Mutating a minibinder against a DUF6883 domain-containing protein

The starting design is a helical minibinder of 83 residues that lays its second helix across the target, a DUF6883 domain-containing protein from Hyphomicrobiales.

Target sequence: MHDTPPRQPLGQQSWIGNPQELRIADNKVADYLLNSNHPIGAAKAKFFEGVGHKSEDIESFKETMREHAACNPVASVEKHAFGIKLVVDCFVGMPNGRSYCIRTVWNDHGDGLPPILITAHPIDLA

Starting binder sequence: MSEEELKELLKTLKEGEKIAEELGDEEDYEYLMYMIEYVKFYIRPKRNPRYVEEYGVENVRDVELPEGLMLAFVEKLRKRKSQ

Folding the sequences together gives this model.
């Protein structure tokens, strides 16, 4: 058993959307997620660097984030004043050849544009 | 910081998140989302030994949590709300 039981709605599945259209700002990656000197995000950056991501290759990091969203269903959805917060957990492959459980957090502003990456970090397996 | 102190910080950041919503300040709201996820990551009661052992990332929590910055950010929002 497992697990979240399968759903059979006639509507949408639990996936975040077309991974190639997901928005990931270059400065979010360069200045925050891969910036080991960032006052708020340094531990996240140290993790991503430790598994093989490099701050000079943000496109590889962005592709990993899109792959994470492509390979995993949405784990939670929360409506807020600026849109819908979409959380995706768990496994994605990393440059060191291993798979890790991470959380990616996205926001869908409801303005017709694809969701945009807010943050990402490792999470513990339960 | 103790686990209790981290939980109080998280509670304060969530208050700030709500204030940013009331003020319509999306940029501050997103920054608080960063802070909240970082504190949640920092609170975790168990580390994954595989990350520490296999990658030489022995000190993911050696970076001191910038509690003062986070609290000051929320206090700025509280002052804006009361104006």
């Amino acid at each position: 058993m497992h697990d979240t039981p399968p759903r059979q709605p006639l509507g949408q599945q639990s996936w975040i959307g077309n991974p190639q259209e997901l928005r990931i700002a270059d400065n979010k990656v360069a200045d925050y997620l891969l910036n080991s000197n960032h006052p708020i995000g340094a531990a996240k950056a140290k993790f991503f660097e430790g598994v093989g991501h490099k701050s000079e290759d943000i496109e590889s990091f962005k592709e990993t984030m899109r792959e994470h969203a492509a390979c995993n269903p949405v784990a939670s959805v929360e409506k807020h004043a600026f849109g819908i917060k979409l959380v995706v957990d768990c496994f994605v492959g990393m440059p060191n050849g291993r798979s890790y459980c991470i959380r990616t957090v996205w926001n869908d502003h409801g303005d017709g544009l694809p969701p945009i990456l807010i943050t990402a970090h490792p999470i513990d397996l339960a | 910081m103790s686990e209790e102190e981290l939980k109080e910080l998280l509670k304060t950041l969530k208050e700030g998140e709500k204030i940013a919503e009331e003020l319509g300040d999306e940029e501050d709201y997103e920054y608080l989302m960063y802070m909240i996820e970082y504190v949640k990551f920092y609170i975790r009661p168990k580390r994954n030994p595989r990350y520490v052992e296999e990658y030489g990332v022995e000190n993911v929590r050696d970076v001191e949590l910038p509690e003062g910055l986070m609290l000051a950010f929320v206090e700025k929002l509280r002052k804006r709300k009361s104006q």

Midway along that helix, binder E37 pairs with target K85, while binder Y34, Y38 and F41 rest on the surrounding surface. At one end of the site, the first helix reaches target A81; at the other, the third meets target F47 and P122. All structures and binding effects described here come from computer prediction, not laboratory measurement. Each round mutates the incumbent, the best design so far.

Round 1 tests E26→N + F41→W. The bottom line is poorer predicted binding. In the incumbent, binder E26 hydrogen-bonds to target H109, and binder F41 lies against target A43 and P122. The variant has no reliable placement, so a lost bond and an oversized ring are only possible causes.

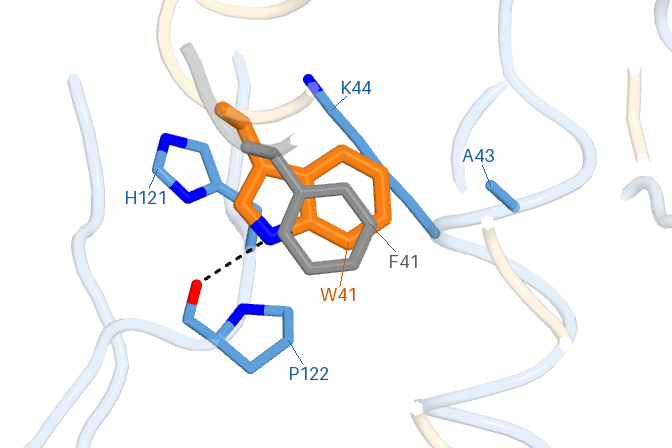
F41→W beside target A43, K44, H121 and P122, with the old side chain gray, the new one orange and target residues blue. These views use one predicted model apiece and draw its polar contacts as dashes; the text follows the consensus of the predictions, so the two can differ.

After E21→K + E26→P in round 2, the binder is predicted to bind more loosely. The two glutamates had held the target loop at A81 and F82. Lysine reverses a charge and proline may disturb the second helix, but the new complex is too uncertain to distinguish these explanations.

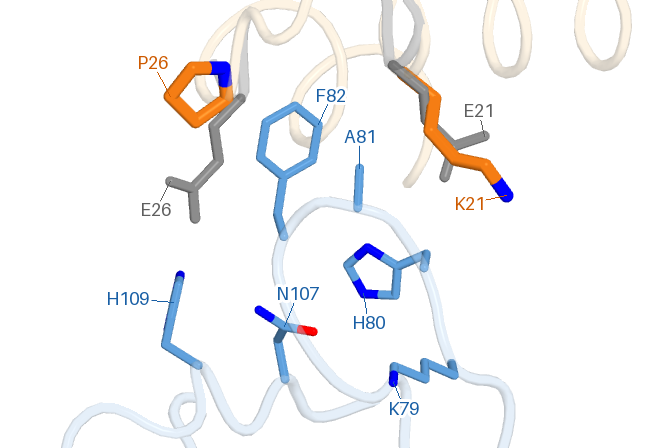
E21→K + E26→P, laid onto the earlier pose, near target H80, A81, F82 and H109.

Carrying E21→D + E30→I in round 3, the binder is expected to attach less firmly. Aspartate may be too short to keep the hydrogen bond to target A81's backbone, and isoleucine removes a polar group beside target I118. Again no dependable pose emerges, and the starting design remains the incumbent.

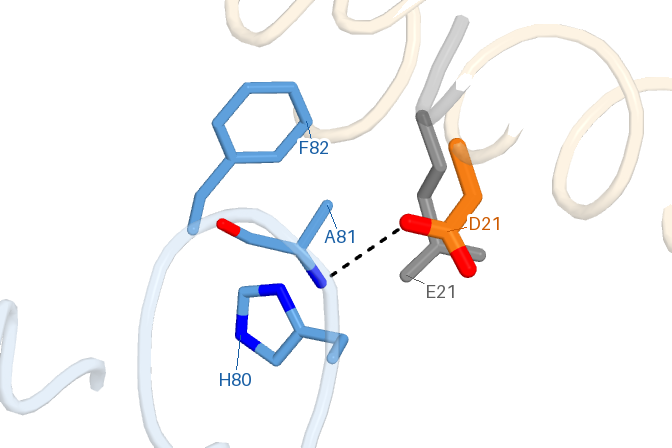
E21→D beside target H80, A81 and F82.

Round 4 brings Y38→D + R47→E, and the verdict is improved predicted binding. Binder Y38 had leaned on target I40, A43 and K44. Aspartate still touches I40 and forms a salt bridge with K44, while binder E37 gains another with target R103. Binder position 47 has little contact before or after. A small polar residue plausibly suits position 38, though the mutations are not tested separately. This variant becomes the incumbent.

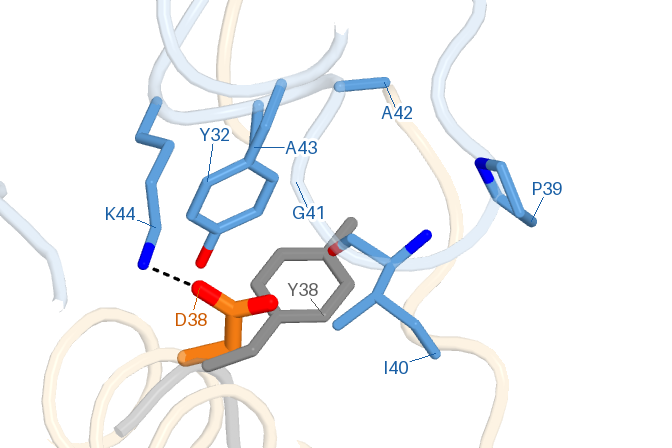
Y38→D among target Y32, I40, A43 and K44.

After E37→K in round 5, the binder is predicted to bind far more loosely. The glutamate had bridged target K85 and R103 and hydrogen-bonded to H121. No trustworthy pose results, but a positive charge between two positive partners would presumably turn attraction into repulsion.

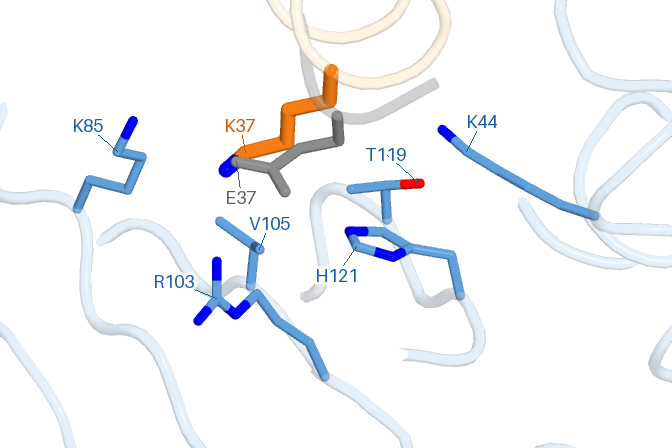
E37→K near target K85, R103, T119 and H121.

Carrying D38→N + E54→K in round 6, the binder is expected to attach about as firmly. Asparagine trades the salt bridge for a hydrogen bond to the backbone of target I40, and the new lysine in the third helix sits near the like charge of target R98. Position 38 may therefore not need a charge. The incumbent stays.

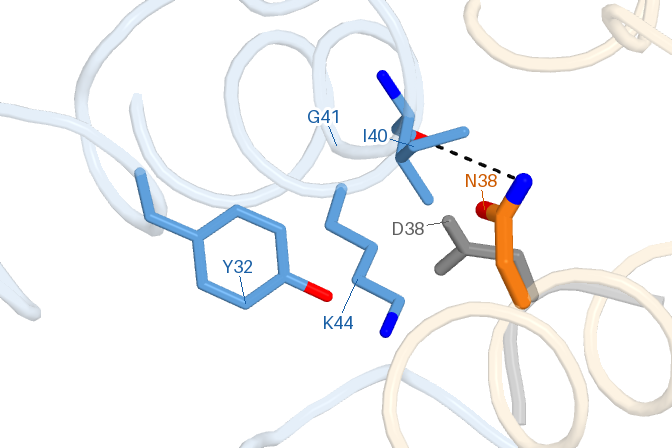
D38→N beside target Y32, I40, G41 and K44.

For Y31→K + D38→Y in round 7, the result is poorer predicted binding. Both second-helix positions lose their hold on target I40, and the restored tyrosine touches target A43 without replacing the salt bridge to K44. Either mutation could account for the decline.

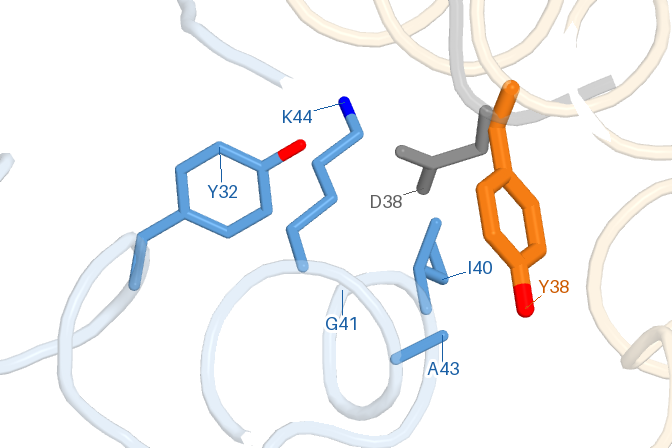
D38→Y among target Y32, I40, A43 and K44.

After Y34→Q + Y42→H in round 8, the binder is predicted to bind far more tightly. Glutamine keeps the hydrogen bond to target K28 and the contact with target Y32 but leaves I118; histidine only grazes target A43, where tyrosine had rested. Binder E30 exchanges a salt bridge with target K28 for hydrogen bonds to N107 and H109. Less bulk may let the second helix settle differently, though neither mutation can take sole credit. The variant becomes the incumbent.

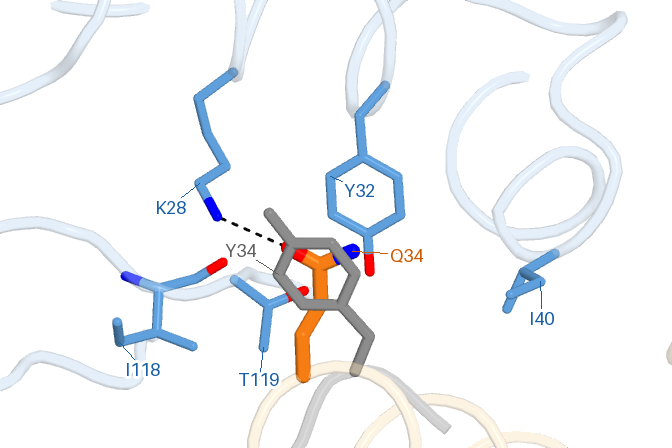
Y34→Q near target K28, Y32, I118 and T119.

Carrying D25→I + P66→K in round 9, the binder is expected to hold with roughly equal firmness. Both positions lie in loops. Residue 25 only brushes target F82 either way. The lysine gives up proline's contact with target I40 but gains a backbone hydrogen bond to P39, while binder E37 loses its bridge to target R103. Gains and losses may cancel, and the incumbent stays.

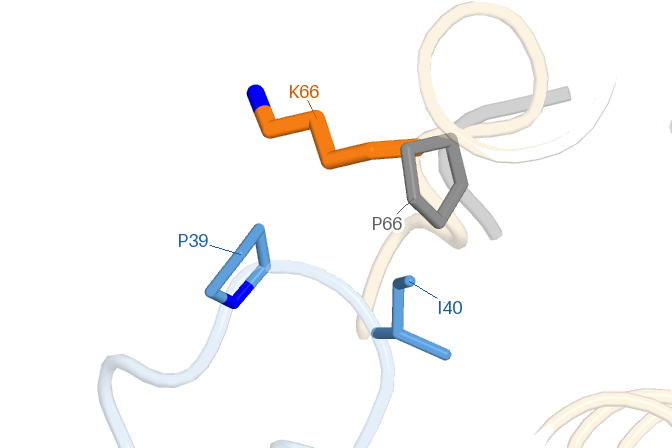
P66→K beside target P39 and I40.

Round 10 tests E21→F, and the bottom line is much poorer predicted binding. This first-helix glutamate had hydrogen-bonded to the backbone of target A81. The ring lies against A81 and F82 but cannot make that bond, and binder E37 again parts from target R103. Added nonpolar contact seems a poor substitute for these polar links.

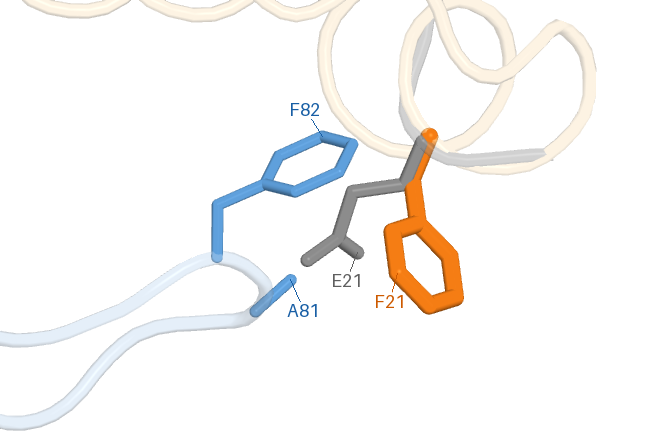
E21→F beside target A81 and F82, with the old binder laid onto the new pose.

After E30→W in round 11, the binder is predicted to bind more loosely. Tryptophan spreads over target H80, N107 and I118 but forfeits the hydrogen bonds to N107 and H109. Two turns along the helix, binder E37 loses its bridge to target K85, suggesting that the bulk also unsettles its neighbors.

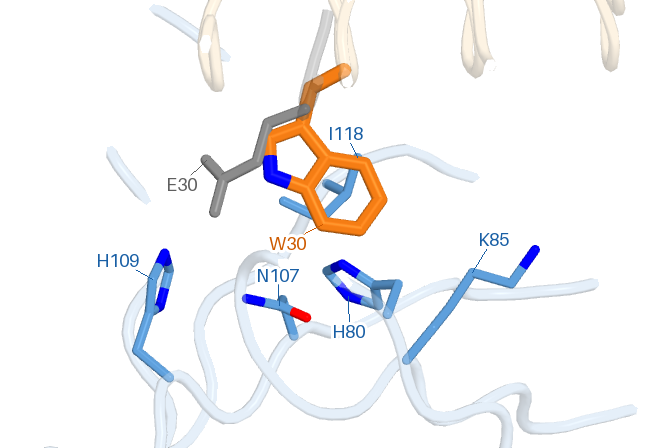
E30→W among target H80, N107, H109 and I118.

Carrying Q34→Y + P45→F in round 12, the binder is expected to attach less firmly. Tyrosine regains target I118 but lacks glutamine's hydrogen bond to K28. Near the end of the second helix, phenylalanine loses the contact proline had with target D124. Links to target N107 and R103 also lapse. This fits a preference for glutamine at position 34 without isolating it.

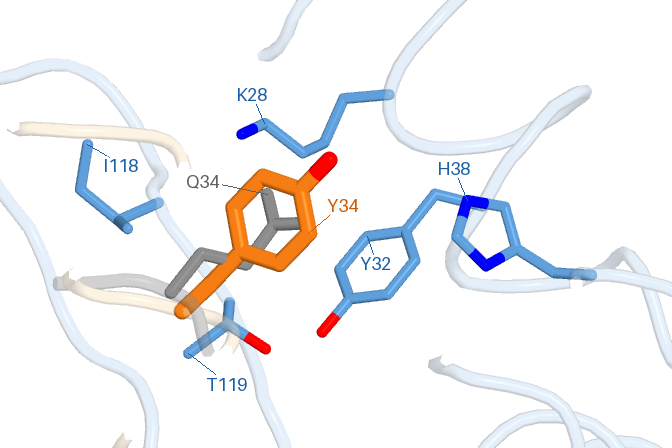
Q34→Y near target K28, Y32, I118 and T119.

For Y29→V + E54→I in round 13, the verdict is poorer predicted binding. Binder Y29 had covered target H80 and F82; valine reaches only F82, and binder E30 loses both its hydrogen bonds. Position 54 has little contact to lose, so the missing ring is the likelier, though unproven, cause.

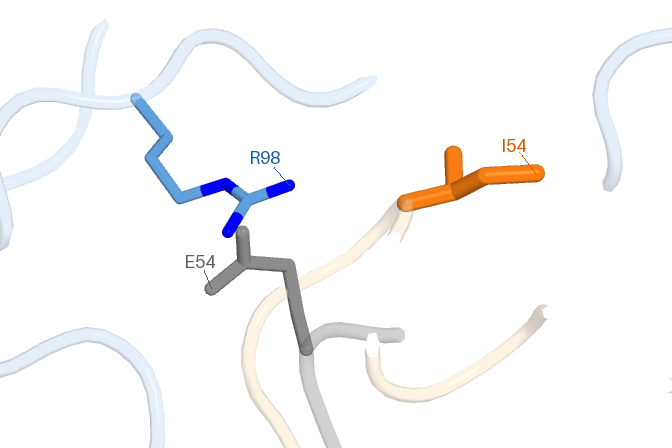
E54→I near target R98, with the old binder laid onto the new pose.

After E37→L + L65→S in round 14, the binder is predicted to bind far more loosely. Leucine at 37 still rests on target V105 and T119 but cannot bond to K85, R103 or H121. Binder L65, in a loop, had only skimmed target I40. Together with round 5, this suggests that position 37 needs its carboxylate.

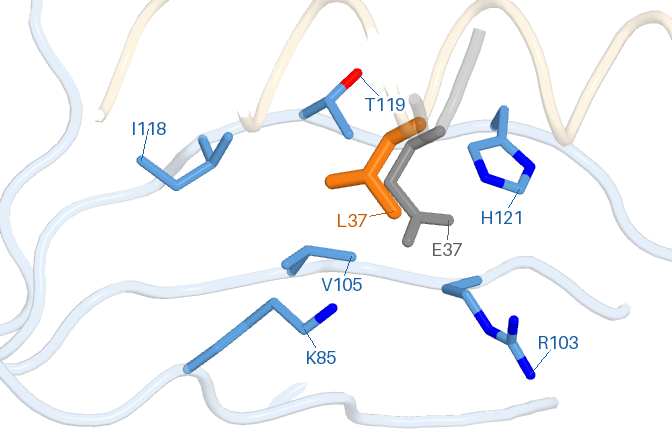
E37→L among target K85, R103, V105, T119 and H121.

Carrying Y51→F in round 15, the binder is expected to attach more firmly. This third-helix ring had rested on target P122; without its hydroxyl it also meets I123 and D124. Binder R44 and Y55 gain contact with D124 as well. The less polar ring may let the helix nestle closer to this target loop. The variant becomes the incumbent.

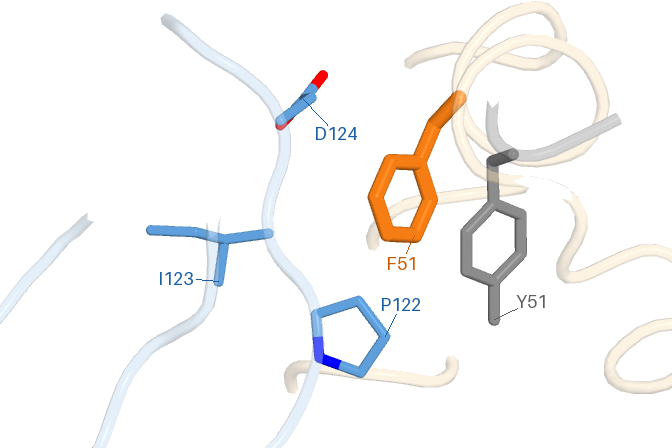
Y51→F beside target P122, I123 and D124, with the old binder laid onto the new pose.

Round 16 brings Q34→S + F41→K, and the result is much poorer predicted binding. Binder F41 had lain among target A43, K44, H121 and P122, whereas lysine finds no lasting partner. Serine still bonds to target K28 and reaches I116 and the backbone of L117, but the binder now sits differently. Loss of the aromatic anchor is a plausible cause, though serine may contribute.

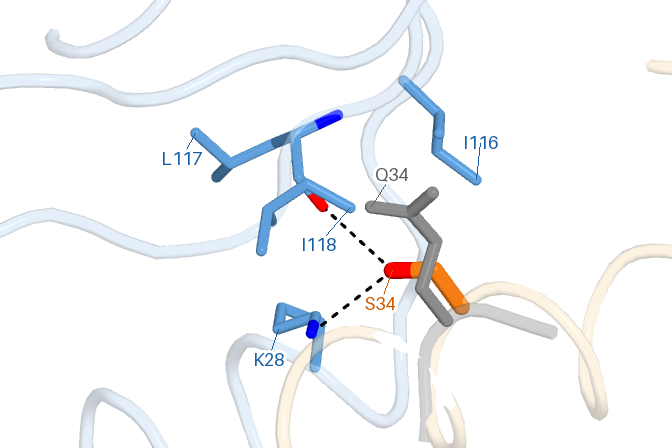
Q34→S near target K28, I116, L117 and I118, with the old binder laid onto the new pose.

The best design overall is that of round 15, carrying Y34→Q + Y38→D + Y42→H + R47→E + Y51→F. It is predicted to bind far better than the start, with a confidently modelled interface.

Final binder sequence: MSEEELKELLKTLKEGEKIAEELGDEEDYEYLMQMIEDVKFHIRPKENPRFVEEYGVENVRDVELPEGLMLAFVEKLRKRKSQ

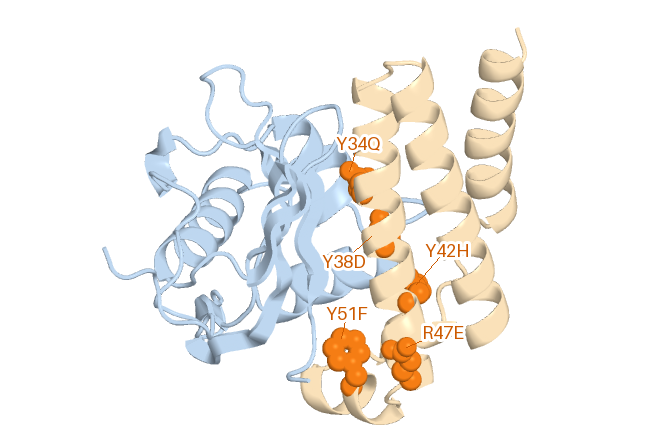
The whole final complex, with the target pale blue, the binder pale orange and side chains that differ from the start as orange spheres.

For this target, the predictions favor a helix with a glutamate at binder position 37, facing target K85, R103 and H121. They also favor glutamates at 21 and 30, the first bonding to the backbone of target A81 and the second to N107 and H109. On the evidence of paired mutations, modest polar side chains suit the middle of the helix: glutamine at 34, and aspartate or asparagine at 38. Rings appear to belong on the flanks, with binder Y29 on target H80 and F82, and binder F41 and F51 around target P122. The predictions argue against a positive or nonpolar residue at 37, against bulky rings in place of the hydrogen-bonding glutamates and, less certainly, against tyrosine at 34 or 38 and lysine at 41.